The target is a PLAT domain-containing protein from Boreoeutheria.

Target sequence: MPSYTVTVATGSQWFAGTDDYIYLSLVGSAGCSEKHLLDKPFYNDFERGAVDSYDVTVDEELGDIHLVKIEKRKYWLHDDWYLKYITLKTPSGDYVEFPCYRWITGEGEIVLRDGRVEPWLPLEYRCQMPQGFTPRYPV

Starting binder: DEDEEEKPKFIKFKKLFSEAVEFFKDFRKNGFTEDDLEDLERFFRKLSSIGFSSKMKSFFIKFLSKLLEILR

Backbone model:
Amino acid sequence: MPSYTVTVATGSQWFAGTDDYIYLSLVGSAGCSEKHLLDKPFYNDFERGAVDSYDVTVDEELGDIHLVKIEKRKYWLHDDWYLKYITLKTPSGDYVEFPCYRWITGEGEIVLRDGRVEPWLPLEYRCQMPQGFTPRYPV
Amino acid sequence: DEDEEEKPKFIKFKKLFSEAVEFFKDFRKNGFTEDDLEDLERFFRKLSSIGFSSKMKSFFIKFLSKLLEILR
């Protein structure tokens, strides 16, 4: 079962952190992961200025990771979060960065692209699961 | 039970106000800027999410008084 080290960087701005629930899923060339709650026991996840690392084990080979999906589920109203970036260390030891650099407000899902893609060439963010009968992600 | 429901709010409240105290100390030291308005708005947005009981209103007023004292 492939394991990724997921690193999440929260902004240094005042009040940048969040106590909301943060879920992550990975979208690869060969498959997509289920949602994973990013949580450490006895730890204040996503504090202002923090760089938090999580081990995420997925059920199947995903291939090359092209997108990261982040879902912020409301535990508190208006607990906005400034997400700088997410980085992955792949099972093979490669490093991939997914920049964000914006406020995540309310409840919802955002999709981050691989930062190695040319920024002036549009990446089809429908680098989606293969067309047809792809499994749905649990919500 | 009311005590169990208020405990997470109290913890969130204390964390938020601890950061607010640091923000207002920095603000007093460095003066008011346009970016401080945006930061202040975020503080109040997060504060508004914590729903208040009558007990917490009294506690909140005491914290506001302390913040105003810092700003003098």

All structures and changes in binding described here are computational predictions, not measurements.

Step 1 makes the substitution E19D in the binder's first helix, and it is predicted to boost binding. The original glutamate lies against the target's Trp14 and Phe15, hydrogen bonds to the Phe15 backbone and forms a salt bridge with target Arg48. Aspartate, one methylene shorter, only grazes the two rings and makes neither polar contact. Further along the helix, binder Lys9 and Lys12 gain contact with target Tyr75, and binder Phe13 with target Trp76, while some other polar contacts disappear. The shorter side chain may let the helix settle against these aromatic residues, repaying the losses. This design becomes the current lead.

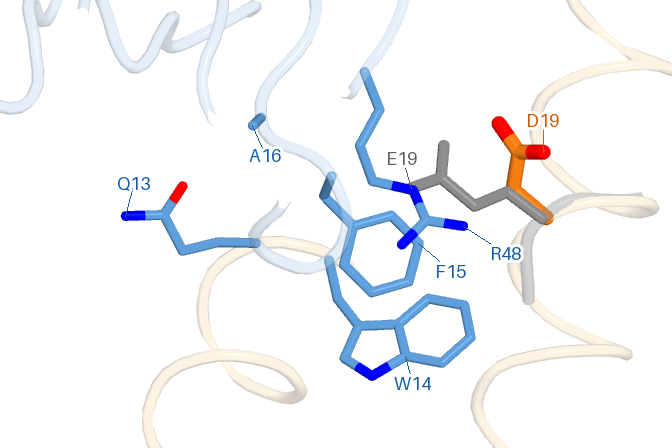
E19D beside target Trp14, Phe15 and Arg48, with the old side chain in gray, the new one in orange and target residues in blue. Each close-up shows one of several predicted models, with close polar atoms joined by dashes; the text follows the consensus of the predictions, so the two can differ.

Step 2 combines F23M+S49A, one substitution in each helix, and predicted affinity falls sharply. Methionine still reaches the target's Trp14 and Phe15, but offers them a flexible chain in place of a flat ring. Alanine stays against target Leu77, yet gives up the serine's contact with target His78, including a hydrogen bond to its backbone. Either change could be costly, and this step cannot separate them. Neither is kept.

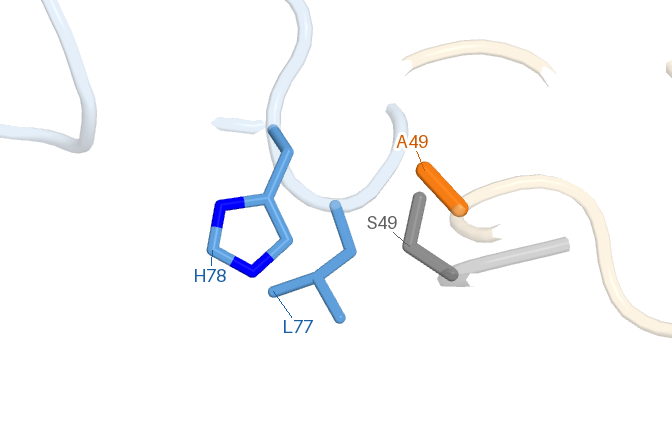
S49A with target Leu77 and His78.

In step 3, F23I is tried alone and scores below the current lead. Like phenylalanine, isoleucine touches the target's Trp14 and Phe15, but binder Asp26 loses its contact with Trp14, as it does in step 2. Hydrophobicity alone seems insufficient here: an aromatic ring probably fits these two target rings better than a short, branched chain. The binder keeps Phe23.

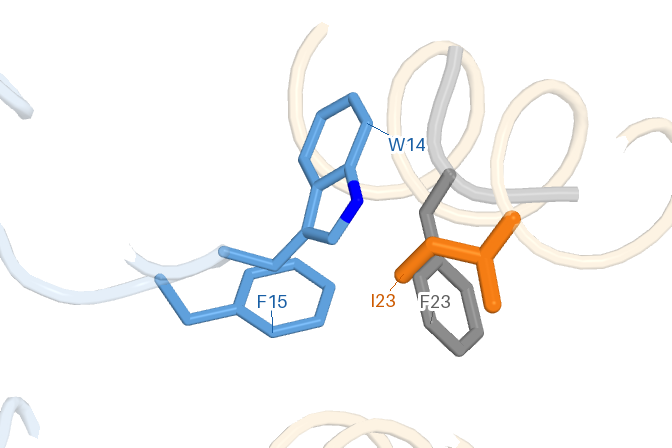
F23I with target Trp14 and Phe15.

Step 4 places L16K in the first helix and is predicted to diminish binding. The leucine makes only glancing contact with the target's Phe15 and Leu77. Lysine does more, forming salt bridges with target Asp19 and Asp79 and lying along Trp76 and Leu77. However, a charged group must shed water to enter an interface, and the new salt bridges may not cover that cost. Leucine stays.

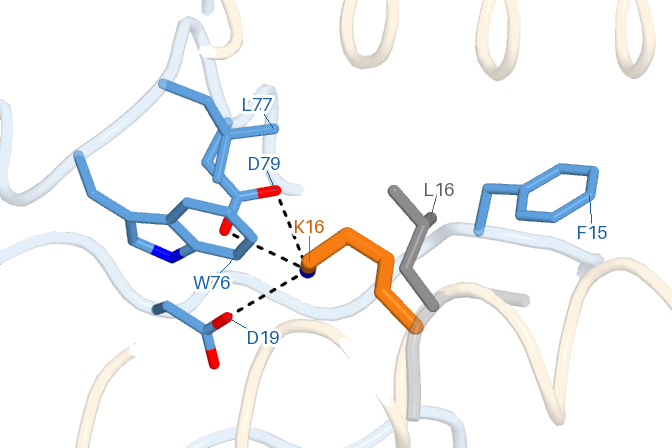
L16K among target Phe15, Asp19, Trp76, Leu77 and Asp79.

With F13Y, also in the first helix, predicted binding is reduced in step 5. Either ring rests on the target's Trp76, but with tyrosine, binder Lys9 loses contact with target Tyr75. The added hydroxyl finds no hydrogen bond partner on the target, so it may bring polarity to a nonpolar contact for no return. The substitution is dropped.

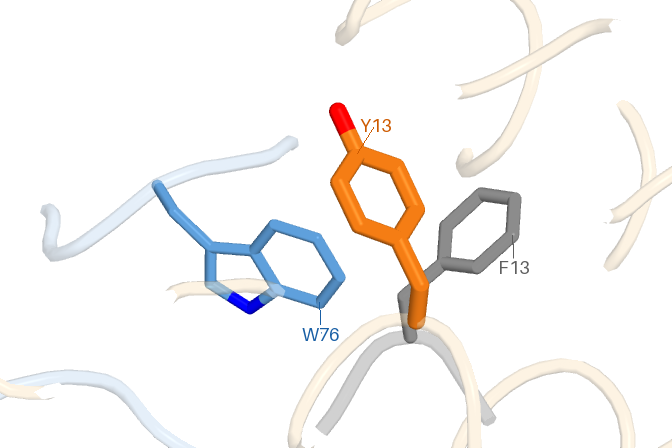
F13Y next to target Trp76.

Step 6 makes R42K in the second helix, which is predicted to be strongly deleterious. Lysine preserves both the salt bridge to target Asp80 and the contact with target Trp103, so the contacts do not explain the drop. One possibility is that arginine's flat guanidinium group pairs with a carboxylate and lies against an indole ring better than lysine's compact amino group can. The binder retains Arg42.

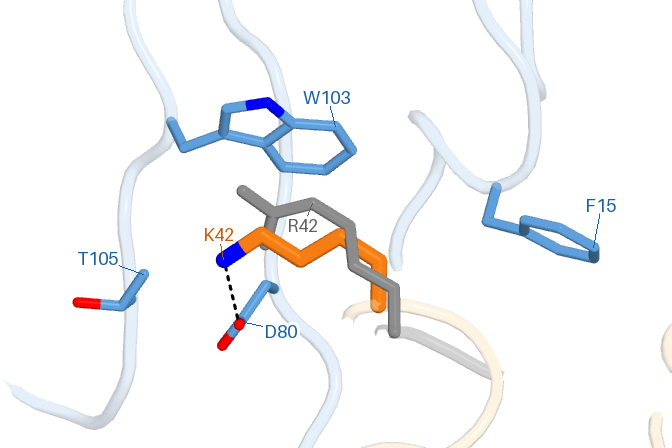
R42K with target Phe15, Asp80, Trp103 and Thr105.

Step 7, E5T near the start of the first helix, is predicted to be neutral. The glutamate only brushes the target's Tyr75, and threonine has no lasting contact with the target. Binder Lys12 also slips off Tyr75, with little apparent effect. Position 5 seems to contribute little in this design, and the current lead stands.

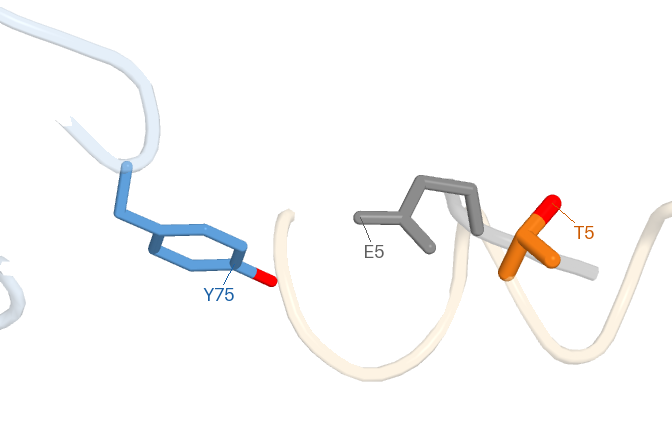
E5T near target Tyr75.

In step 8, F43Y in the second helix lowers predicted affinity. Both side chains meet the target's Phe15, but with tyrosine present, binder Lys46 no longer does. As at position 13, the hydroxyl gains no hydrogen bond to the target, and it may disturb the close fit around a hydrophobic ring. Phenylalanine is retained.

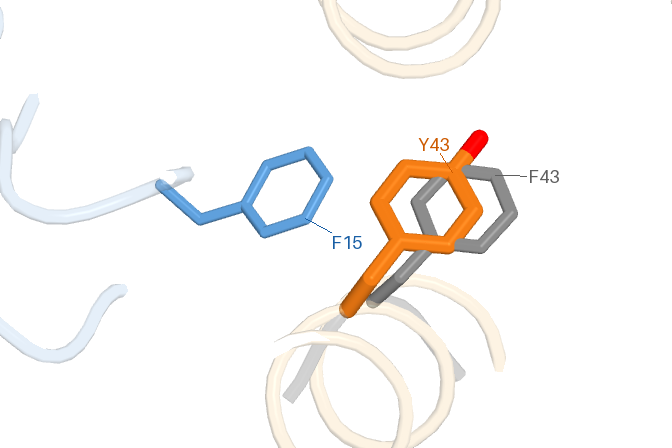
F43Y next to target Phe15.

Step 9 brings P8I+D39G, in the first and second helices respectively, and the pair is predicted to be beneficial. Position 8 only skims the target's Tyr75, as either proline or isoleucine. Binder Asp39 lies against target Trp14, whereas glycine makes faint contact with Trp14 and Phe15. New hydrogen bonds appear elsewhere, from binder Glu5 to target Tyr75 and from binder Glu38 to target Trp103, although binder Ile50 leaves target Trp76. Replacing proline may steady the first helix, and removing a carboxylate may suit the aromatic surface, but neither substitution is tested alone. Both pass into the new lead.

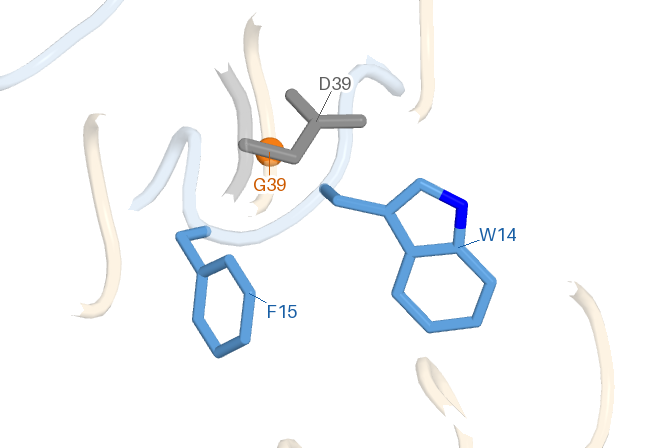
D39G with target Trp14 and Phe15.

Step 10 repeats L16K on this new background, where it scores far below the current lead. Lysine keeps the leucine's contact with target Phe15 and again pairs with target Asp19 and Asp79. Meanwhile, binder Arg45 loses its salt bridge to target Asp80, and binder Lys46 comes away from Phe15. Those first two aspartates already have partners in binder Lys12 and Lys46, so another positive charge may crowd the site as well as being costly to bury. Leucine again stays.

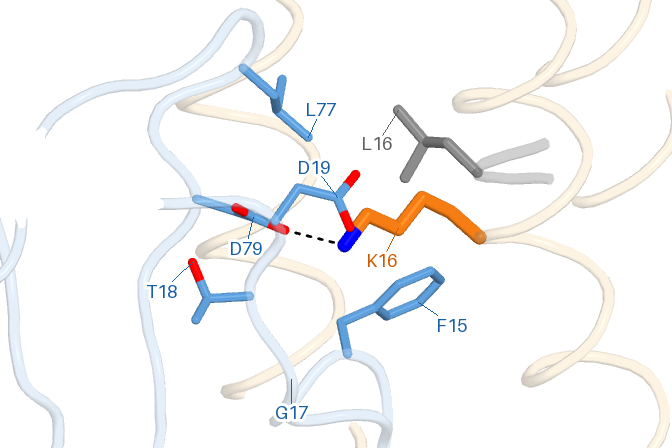
L16K with target Phe15, Asp19, Leu77 and Asp79.

Step 11 tests K12L in the first helix, and predicted binding is greatly reduced. The lysine runs along the target's Tyr75 and Trp76 and forms a salt bridge with target Asp19. With leucine, the binder cannot be placed reliably on the target, so there are no new contacts to interpret. Lysine probably suits this spot because it offers both a hydrocarbon stem for the rings and a charged tip for the acid. It is kept.

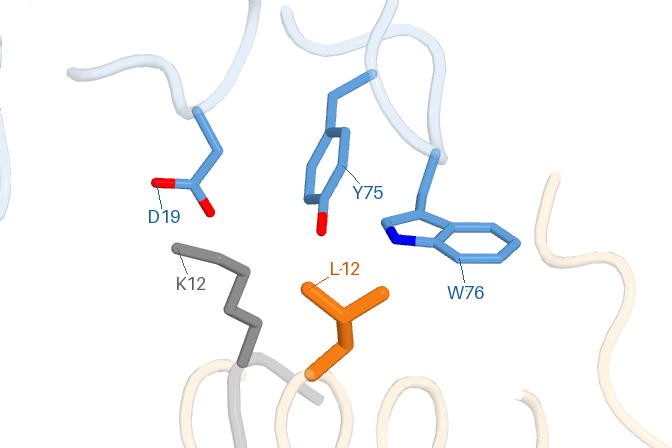
K12L with target Asp19, Tyr75 and Trp76.

In step 12, K9G, about one helical turn earlier, is predicted to be deleterious. The lysine lies across the target's Tyr75 and Trp76, while glycine scarcely reaches Trp76. Binder Glu5 also loses its hydrogen bond and packing with Tyr75. The lost surface is a likely cause, and glycine's flexibility may loosen this end of the helix too. The current lead is unchanged.

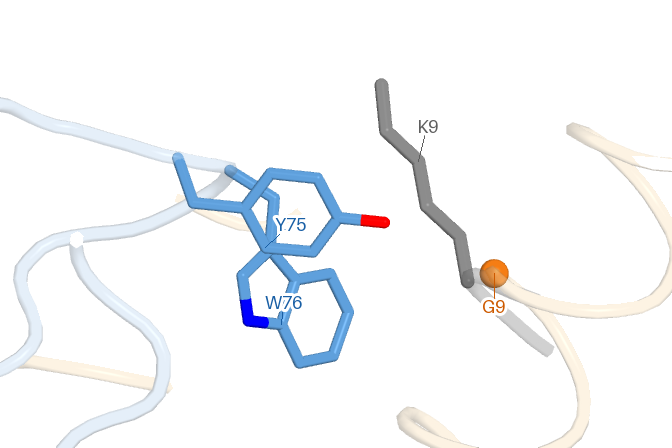
K9G beside target Tyr75 and Trp76.

Step 13 returns to the second helix with R42I, and predicted affinity falls steeply. Isoleucine touches the target's Trp103 and Phe15 but cannot replace the salt bridge to Asp80. The binder's first helix also shifts its contacts from target Tyr75 toward Trp76 and Leu77. Taken with step 6, this suggests that neither positive charge nor hydrophobic bulk is enough at position 42, and that arginine's particular shape matters. Arginine remains.

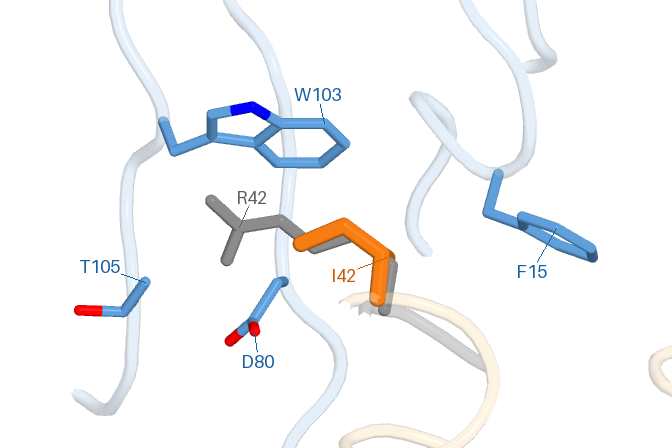
R42I with target Phe15, Asp80, Trp103 and Thr105.

Step 14 introduces D36H in the second helix and scores above the current lead. Aspartate and histidine both make only marginal contact with the target's Trp14, and nothing changes elsewhere, so the contacts offer no explanation. Removing a negative charge from an acidic stretch of the binder might ease repulsion within the helix. The substitution is carried forward.

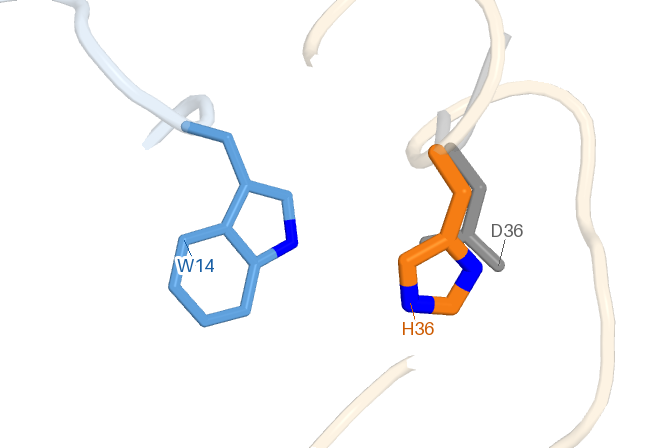
D36H near target Trp14.

With F13L in step 15, predicted binding is essentially unchanged. Leucine takes over the phenylalanine's contact with target Trp76. Alongside the result for tyrosine, this suggests that position 13 favors a nonpolar side chain, which need not be aromatic. With no clear gain, phenylalanine stays.

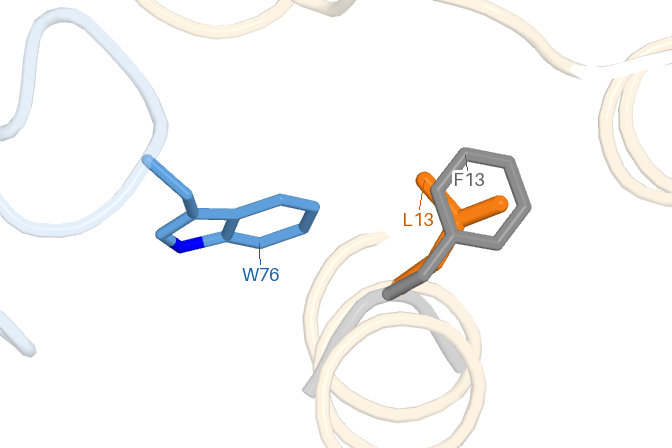
F13L next to target Trp76.

Step 16 tries L16E, which is predicted to diminish binding. The leucine's contact with target Phe15 is lost, and the new carboxylate sits close to the target's Asp19 and Asp79, where repulsion is expected. Binder Lys46 also loses contact with Phe15. Since both charges fare worse than leucine, position 16 appears to favor an uncharged, hydrophobic residue despite the acids nearby. The substitution is not kept.

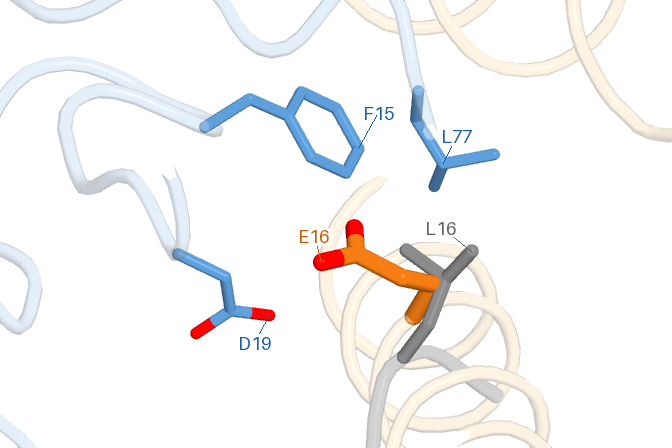
L16E with target Phe15, Asp19 and Leu77.

The best design overall is the lead from step 14, which carries P8I+E19D+D36H+D39G. It is predicted to bind far better than the starting binder, and its interface is modelled with confidence.

Final binder: DEDEEEKIKFIKFKKLFSDAVEFFKDFRKNGFTEDHLEGLERFFRKLSSIGFSSKMKSFFIKFLSKLLEILR

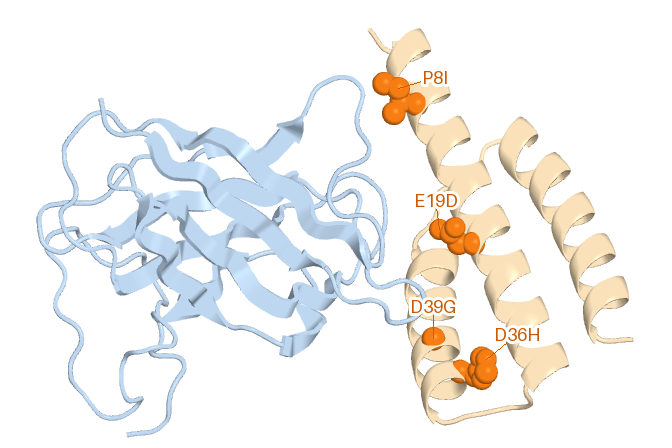
The whole final complex, with the target in pale blue, the binder in pale orange and the side chains that differ from the start as orange spheres.

The predictions favor a binder that covers the aromatic residues on this target's loops and pairs basic side chains with the neighboring aspartates. Around target Trp14 and Phe15, the interface rests on binder Leu16, Phe23 and Phe43. Of the residues tried, leucine does best at 16, and a plain phenyl ring at 23 and 43. Around target Tyr75 and Trp76, the predictions favor a long side chain such as lysine at binder position 9, a nonpolar one at 13, and lysine at 12, where it also reaches target Asp19. On the second helix, they strongly favor arginine at 42, against target Asp80 and Trp103. Binder Arg45 and Lys46 add salt bridges to target Asp80 and Asp79, and binder Glu38 and Ser49 hydrogen bond to target Trp103 and the His78 backbone, though none of these is varied alone.

The predicted gains come from positions that end up only lightly touching the target, and each improving step shortens or removes an acidic side chain near target Trp14. The changes to avoid, by these predictions, are a charge of either sign at binder position 16, a tyrosine hydroxyl at 13 or 43, loss of the ring at 23 or the side chain at 9, and replacement of Lys12 or Arg42, the latter even by lysine.